# Designing a minibinder against an L7Ae-like protein

The site on the ribosome-associated L7Ae-like protein from Bacillota posed a problem of mixed chemistry. Oily side chains lay among charged and polar ones, spread over helices, strands and loops. Covering nonpolar surface generally favors association, but covering a polar group strips away its water, a cost best repaid with a new hydrogen bond.

Target sequence, possibly one domain of the protein: MKELLLDHGMRVVGRKQVLRALSKDEAAEVFLARDGDPFIAREIREAAGKAGVPVTDAESMAQLGRACGIEVGASVAASLKISN

Starting 71-residue minibinder: SMMEGLSPAEQKGIYLFAQKMLLTRLRQLRAAKKKSSSKKRRKELQKQINLVMRNYHRAQFMIDELEEKMQ

The two are predicted to dock like this:
Amino acid sequence: MKELLLDHGMRVVGRKQVLRALSKDEAAEVFLARDGDPFIAREIREAAGKAGVPVTDAESMAQLGRACGIEVGASVAASLKISN
Amino acid sequence: SMMEGLSPAEQKGIYLFAQKMLLTRLRQLRAAKKKSSSKKRRKELQKQINLVMRNYHRAQFMIDELEEKMQ
Repeated sequence: MKELLLDHGMRVVGRKQVLRALSKDEAAEVFLARDGDPFIAREIREAAGKAGVPVTDAESMAQLGRACGIEVGASVAASLKISN
Repeated sequence: SMMEGLSPAEQKGIYLFAQKMLLTRLRQLRAAKKKSSSKKRRKELQKQINLVMRNYHRAQFMIDELEEKMQ
């Protein structure tokens, strides 16, 4: 299961890490769990919109967390841009 | 923990979502490889492409198994 996901260096998980990646223009795509904290979701959508980064909904925190290779749920994650 | 108590349909959804993420990554990697003229960089990108493809096929195997349980 741990290899179902993006390489660790190619994604970040959590509100703080995702906001930081967006501020540095390092995020390629943001993922939000529908059952996550709505205040976090609003904050993330605003930051992603300003950065021009697409947002994709996951059905649940369990779905997103497992897809990211963690044993707990995740409300938000981002894939990172590929460096040249 | 997170997988405990999930139905086969819910588990299948996790693998399908993972495949969606992997396909987006694959397209990005292939595009980066096409742009690169560096032999070393192209080889490294190909290793990452192979890993993404392996993970995609593993997810497909799990999906196929879960679909059999749901019949």

All structures and outcomes here were predicted by a model, so experiments might tell a different story. Each mutant was made from the current lead, the best design up to that point, and compared with it. Residues belong to the binder unless identified as the target's.

Mutant 1. The swap I14R changed a first-helix isoleucine that rested against the target's Q63 and R66. By the model, the mutant was far less likely to bind, and the starting design remained the current lead. No reliable pose emerged, so the reason can only be inferred: arginine probably brought a positive charge too close to the target's R66 while removing a compact nonpolar surface.

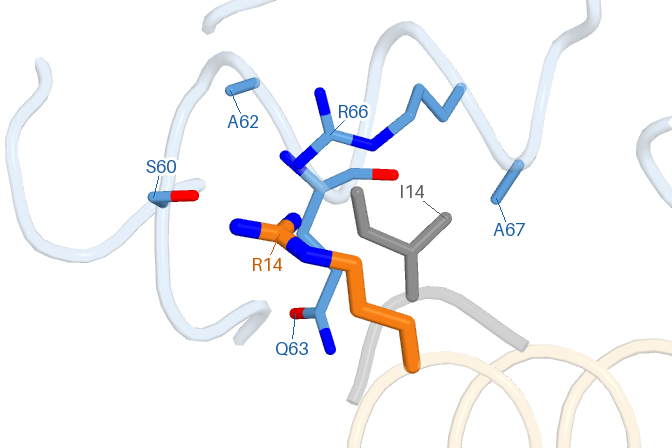
I14R near target Q63, R66 and A67, with the old side chain gray, the new one orange and target residues blue. The close-ups each come from a single predicted structure, whose polar contacts are dashed; the text counts only contacts that most of the models share.

Mutant 2. M2L and Q28A came together. M2, in the N-terminal loop, touched the target's A62, R66, E71 and V72, while Q28, in the first helix, touched target I82. The pair made binding far more likely in the model and became the current lead. L2 lay along target G69, I70 and E71 and formed a backbone hydrogen bond to target R66, and A28 still met target I82. F17 gained target D57 and M21 gained target A67 and C68, although R25 lost its hydrogen bond to the target's L80 backbone. Leucine may have seated the binder better, but neither swap was tested alone.

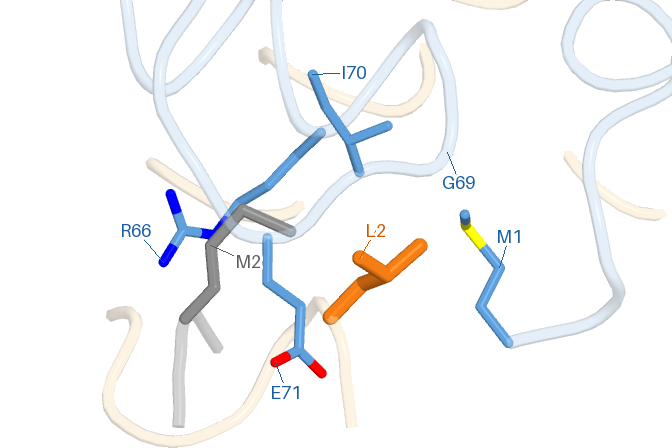
M2L beside target R66, G69, I70 and E71, with the old binder laid onto the new pose.

Mutant 3. L2F put an aromatic ring in place of the leucine lying along target G69, I70 and E71. The model judged this mutant much less likely to bind, so leucine stayed. F2 touched only target E71 and lacked the hydrogen bond to target R66, and the contacts recently gained by F17 and M21 disappeared. The rigid ring probably fitted the loop poorly and shifted the helix.

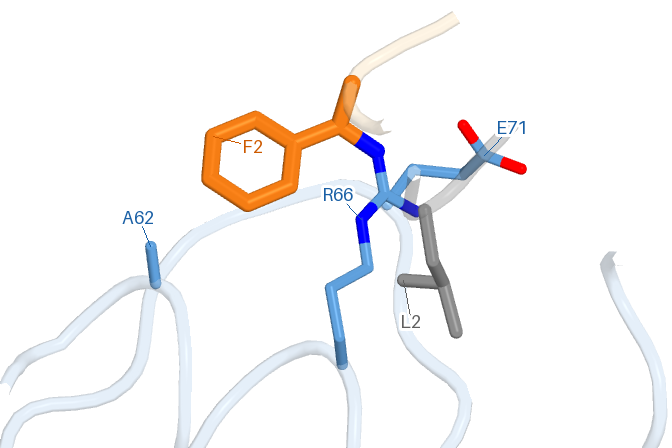
L2F near target A62, R66 and E71, with the old binder laid onto the new pose.

Mutant 4. A18M lengthened a first-helix alanine that only grazed the target's L4 and A67. The predicted likelihood of binding hardly moved, and the swap was not kept. M18 reached target L5 and A67, while F17 lost target D57. There seemed to be room for a longer side chain, but little reward for filling it.

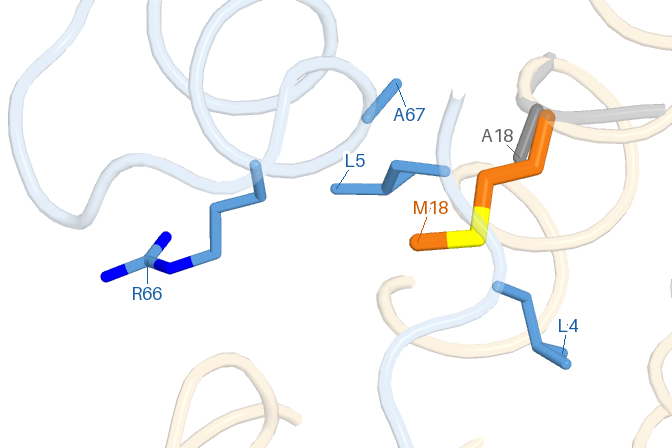
A18M among target L4, L5, R66 and A67.

Mutant 5. R27K altered a first-helix arginine that brushed target E29, and R41L replaced a second-helix arginine hydrogen-bonded to the target's S83 backbone. Together they left the design less likely to bind, by the model, and both were dropped. K27 found no lasting partner, and L41 leaned on target N84. Leucine's side chain cannot donate a hydrogen bond, which offered a plausible explanation, though the two effects were not separated.

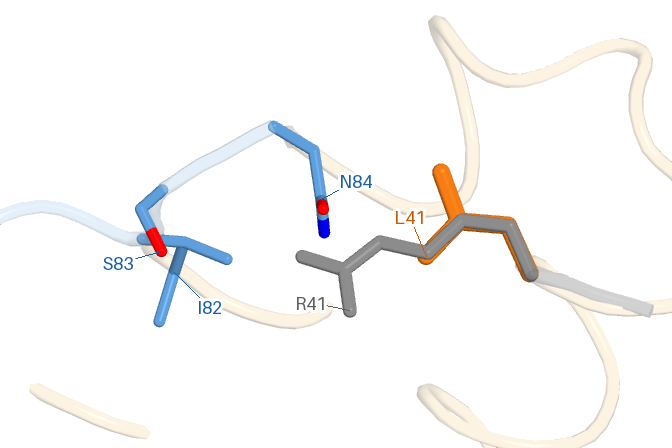
R41L beside target I82, S83 and N84.

Mutant 6. S1D placed an acid at the binder's N-terminus, where serine made only glancing contact with target E71. The model found the mutant about as likely to bind as the current lead, which was retained. D1 formed a backbone hydrogen bond to target E71, while M21 lost target A67 and C68. A bond at an exposed chain end may have been worth little, especially between two acidic residues.

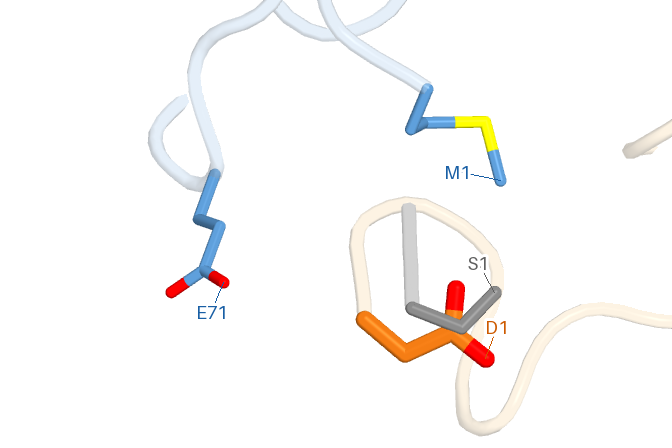
S1D near target M1 and E71.

Mutant 7. Y15F removed the hydroxyl from a first-helix tyrosine that touched the target's M1. Binding was predicted to be about equally likely, and tyrosine stayed. F15 kept target M1 and added target L4, suggesting that the hydroxyl had contributed little against these nonpolar neighbors.

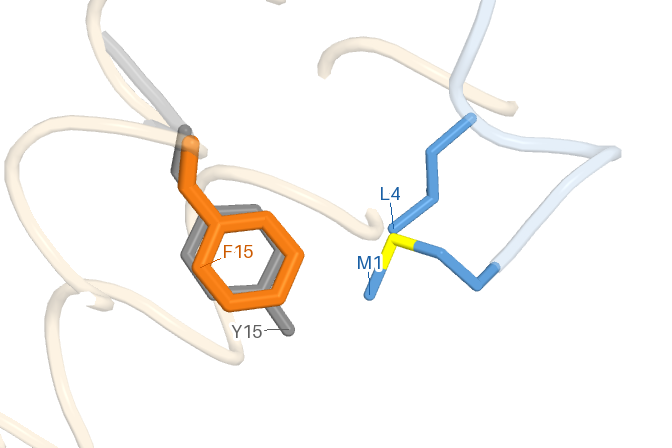
Y15F beside target M1 and L4.

Mutant 8. Y15W enlarged the same ring, again starting from tyrosine against target M1. The model saw no real change in the chance of binding, and the current lead stood. W15 contacted target L5 instead. With three aromatic residues performing alike, this position appeared undemanding about ring shape, perhaps because the target's N-terminal segment could adjust.

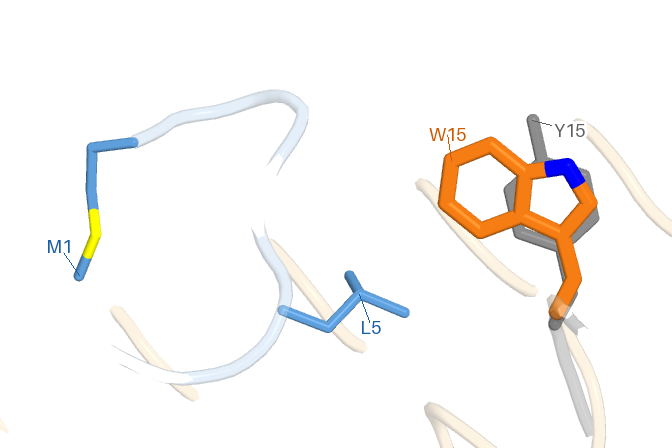
Y15W near target M1 and L5.

Mutant 9. M21I was paired with N55D. M21, in the first helix, sat among the target's L6, F31, A67 and C68, whereas N55, in the second, skimmed target E3 and L4. This mutant came out less likely to bind in the model and was set aside. I21 retained only target L6 and F31, and D55 stayed at the margin. The shorter, branched isoleucine may have lacked methionine's reach, or aspartate may have repelled target E3.

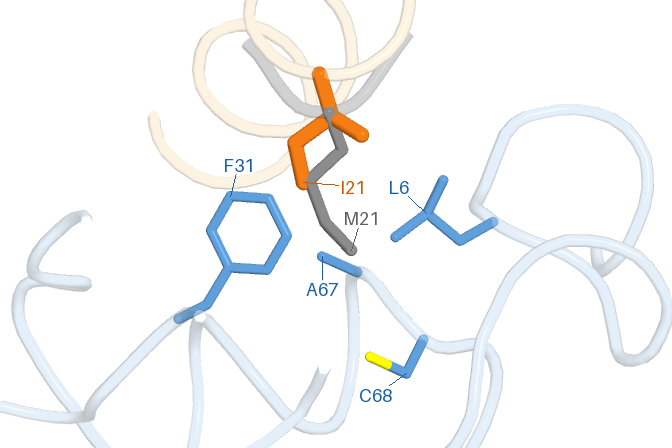
M21I among target L6, F31, A67 and C68.

Mutant 10. R25M removed the charge from a first-helix position that rested on target M10. By the model, binding was neither more nor less likely, so arginine remained. M25 touched target L5, M10 and R11, and L29 also reached target M10, but A28 lost target I82. The wider contact brought no evident benefit, suggesting that nonpolar packing alone added little here.

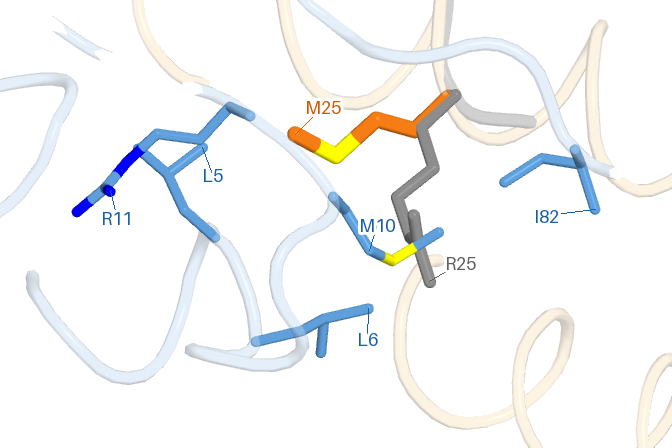
R25M among target L5, L6, M10 and R11.

Mutant 11. E10K and F17I both fell in the first helix. E10 had no consistent partner, while F17 lay against the target's F31, D57, A58, Q63 and L64. The modelled chance of binding stayed roughly level, and neither swap was carried forward. I17 contacted target A58, Q63, L64 and A67, and K10 made a backbone hydrogen bond to target Q63 as G13 lost its own. Either a smaller hydrophobic residue sufficed at position 17, or the lysine offset its cost.

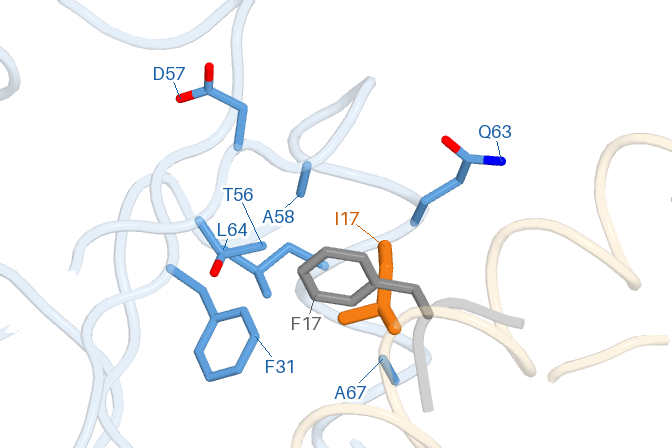
F17I among target F31, D57, A58, Q63, L64 and A67.

Mutant 12. M21W and R25M replaced, respectively, the methionine touching target L6, F31, A67 and C68 and the arginine touching target M10. The model rated the combination less likely to bind, and it was discarded. W21 gained target R11 and S79 but lost target A67, while M25 stayed on target M10. Hydrogen bonds from G13 to target Q63 and from T24 to target E29 vanished. Since R25M alone had been neutral, tryptophan's bulk was the likelier cause, perhaps by nudging the helix out of place.

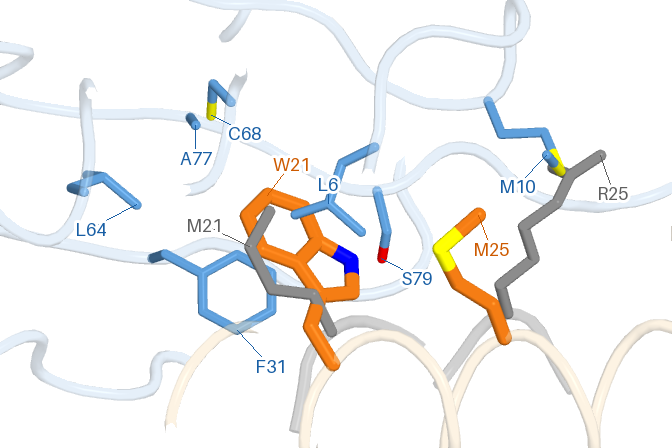
M21W and R25M near target L6, M10, F31, C68 and S79.

Mutant 13. F17D was combined with N55Y, changing the ring that contacted target F31, D57, A58, Q63 and L64 and the asparagine at the fringe of target E3 and L4. Binding became less likely, according to the model, and the current lead held. The binder adopted a different pose in which neither new residue kept a stable contact. Aspartate was probably ill suited to a largely nonpolar patch bordered by target D57, although N55Y could have contributed.

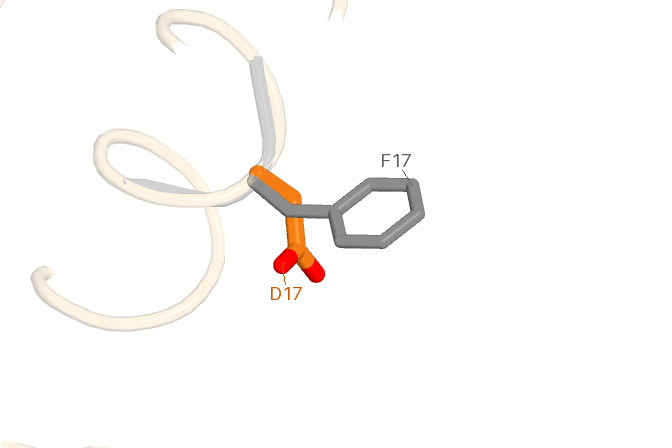
F17D with the old binder laid onto the new pose and no target residue close enough to draw.

Mutant 14. L29R introduced a charge late in the first helix, where leucine lay against target I82. The predicted chance of binding fell sharply, and leucine was kept. The model could not place this mutant with confidence. A reasonable inference was that a strongly hydrated guanidinium group made a poor partner for the target's isoleucine and nearby M10.

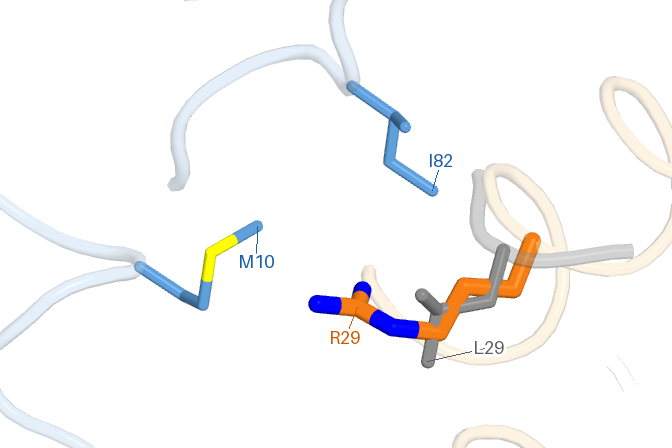
L29R near target M10 and I82.

Mutant 15. L2V shortened the loop leucine that touched target G69, I70 and E71 and made a backbone hydrogen bond to target R66. The result was far less likely to bind, by the model, and was not adopted. V2 moved onto target A62, R66 and V72, much like the original methionine, and paired its backbone with that of target E71. Farther along, F17, M21 and T24 each lost an interaction. Of the residues tried here, only leucine engaged target G69 and I70, which suggested that shape mattered beyond hydrophobicity.

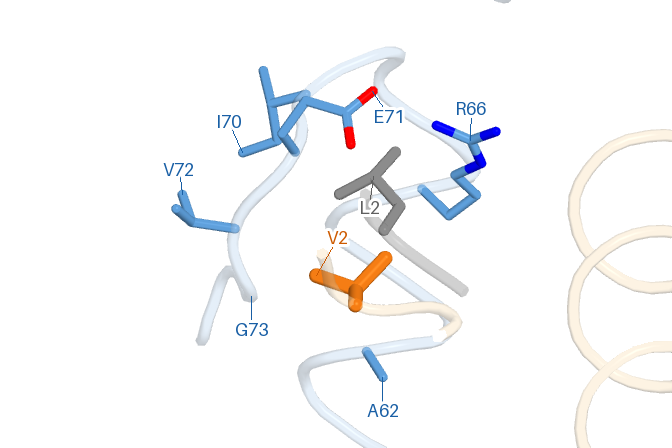
L2V near target A62, R66, E71 and V72, with the old binder laid onto the new pose.

Mutant 16. R27Y put tyrosine in place of the arginine that lightly touched target E29. The model considered binding about as likely as before, and arginine stayed. Y27 made no persistent contact, so the position seemed to carry little load. This also hinted that R41L had been the costlier swap in mutant 5.

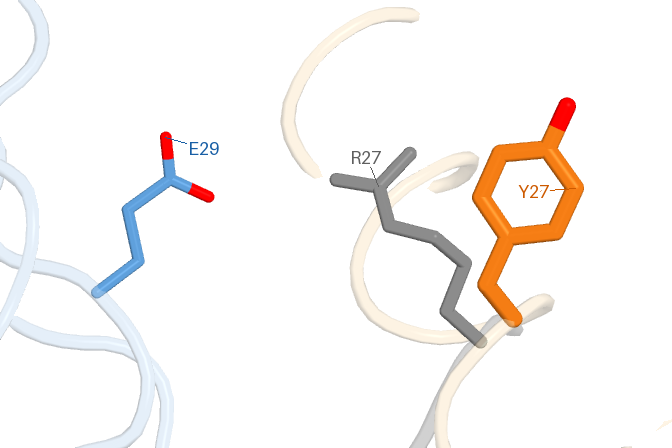
R27Y near target E29.

Mutant 17. M21E exchanged the methionine amid target L6, F31, A67 and C68 for an acid of similar length. In the model this made binding far less likely, and the swap was rejected. There was no dependable pose to inspect, but burying a carboxylate among nonpolar groups would be expected to carry a heavy dehydration cost.

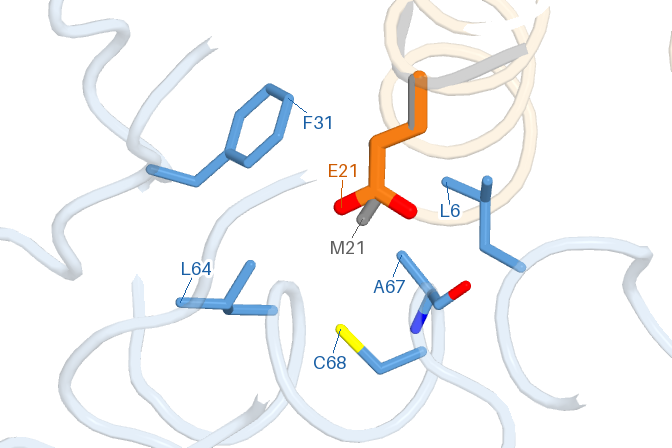
M21E near target L6, F31, A67 and C68, with the mutant laid onto the earlier design's pose.

Mutant 18. R25Q substituted a neutral amide for the arginine resting on target M10. The mutant was more likely to bind, by the model, and became the current lead. Q25 kept that contact and hydrogen-bonded to the target's L6 backbone, while L22, L29 and K35 gained target L5, M10 and N84, respectively. Methionine had also removed the charge, without benefit, so the gain probably came from a polar group of suitable reach.

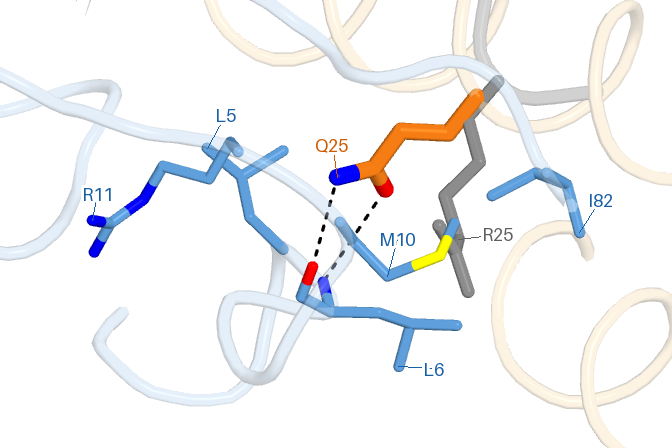
R25Q among target L5, L6, M10 and R11.

Mutant 19. T24S removed a methyl group from a first-helix threonine that hydrogen-bonded to target E29 and pressed against target E29 and S79. The predicted likelihood of binding rose, making this the current lead. S24 hydrogen-bonded to both target residues, and Q25 gained a bond to the target's M10 backbone, although A28 lost target I82. Without the methyl, the hydroxyl may have been freer to face both partners.

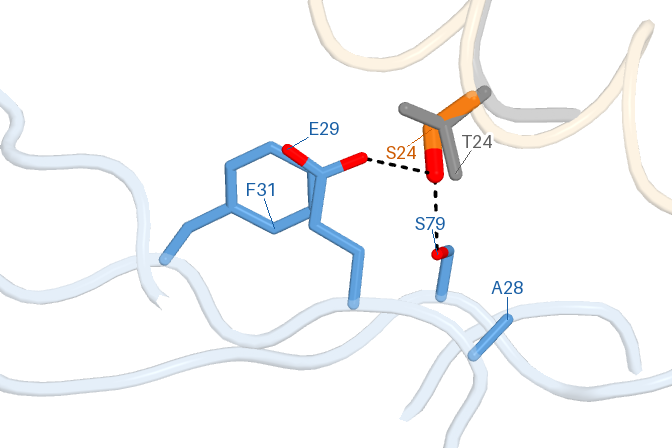
T24S beside target E29, F31 and S79.

The best design overall carried M2L, T24S, R25Q and Q28A. By the model it was far more likely to bind than the starting design, and its interface was predicted with confidence.

Final sequence: SLMEGLSPAEQKGIYLFAQKMLLSQLRALRAAKKKSSSKKRRKELQKQINLVMRNYHRAQFMIDELEEKMQ

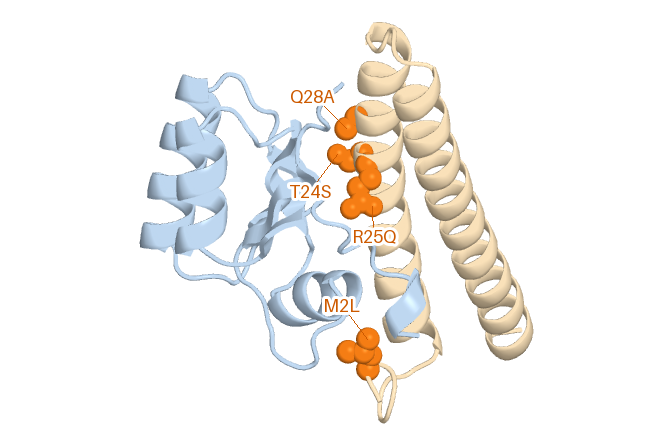
The final complex, with the target pale blue, the binder pale orange and the side chains changed by M2L, T24S, R25Q and Q28A as orange spheres.

Against this target, the predictions favored a helix with a nonpolar face: I14 against target Q63 and R66, F17 against the patch around target F31 and L64, a slender M21 against target F31 and C68, and L29 against target M10 and I82. Within that face they favored neutral hydrogen-bonding residues, serine at 24 for target E29 and S79 and glutamine at 25 for the target's backbone. At one edge, leucine at 2 suited the target's loop from G69 to E71. At the other, R41 bonded to target S83 and N84 and was probably worth keeping. Positions 1, 15, 18 and 27 tolerated the single swaps tried, although R27 formed a salt bridge with target E29 in the final complex.

The clearest things to avoid, by these predictions, were arginine at 14 or 29, glutamate at 21, and phenylalanine or valine at 2. Paired swaps also argued, less firmly, against an acid at 17 and a branched or bulky side chain at 21.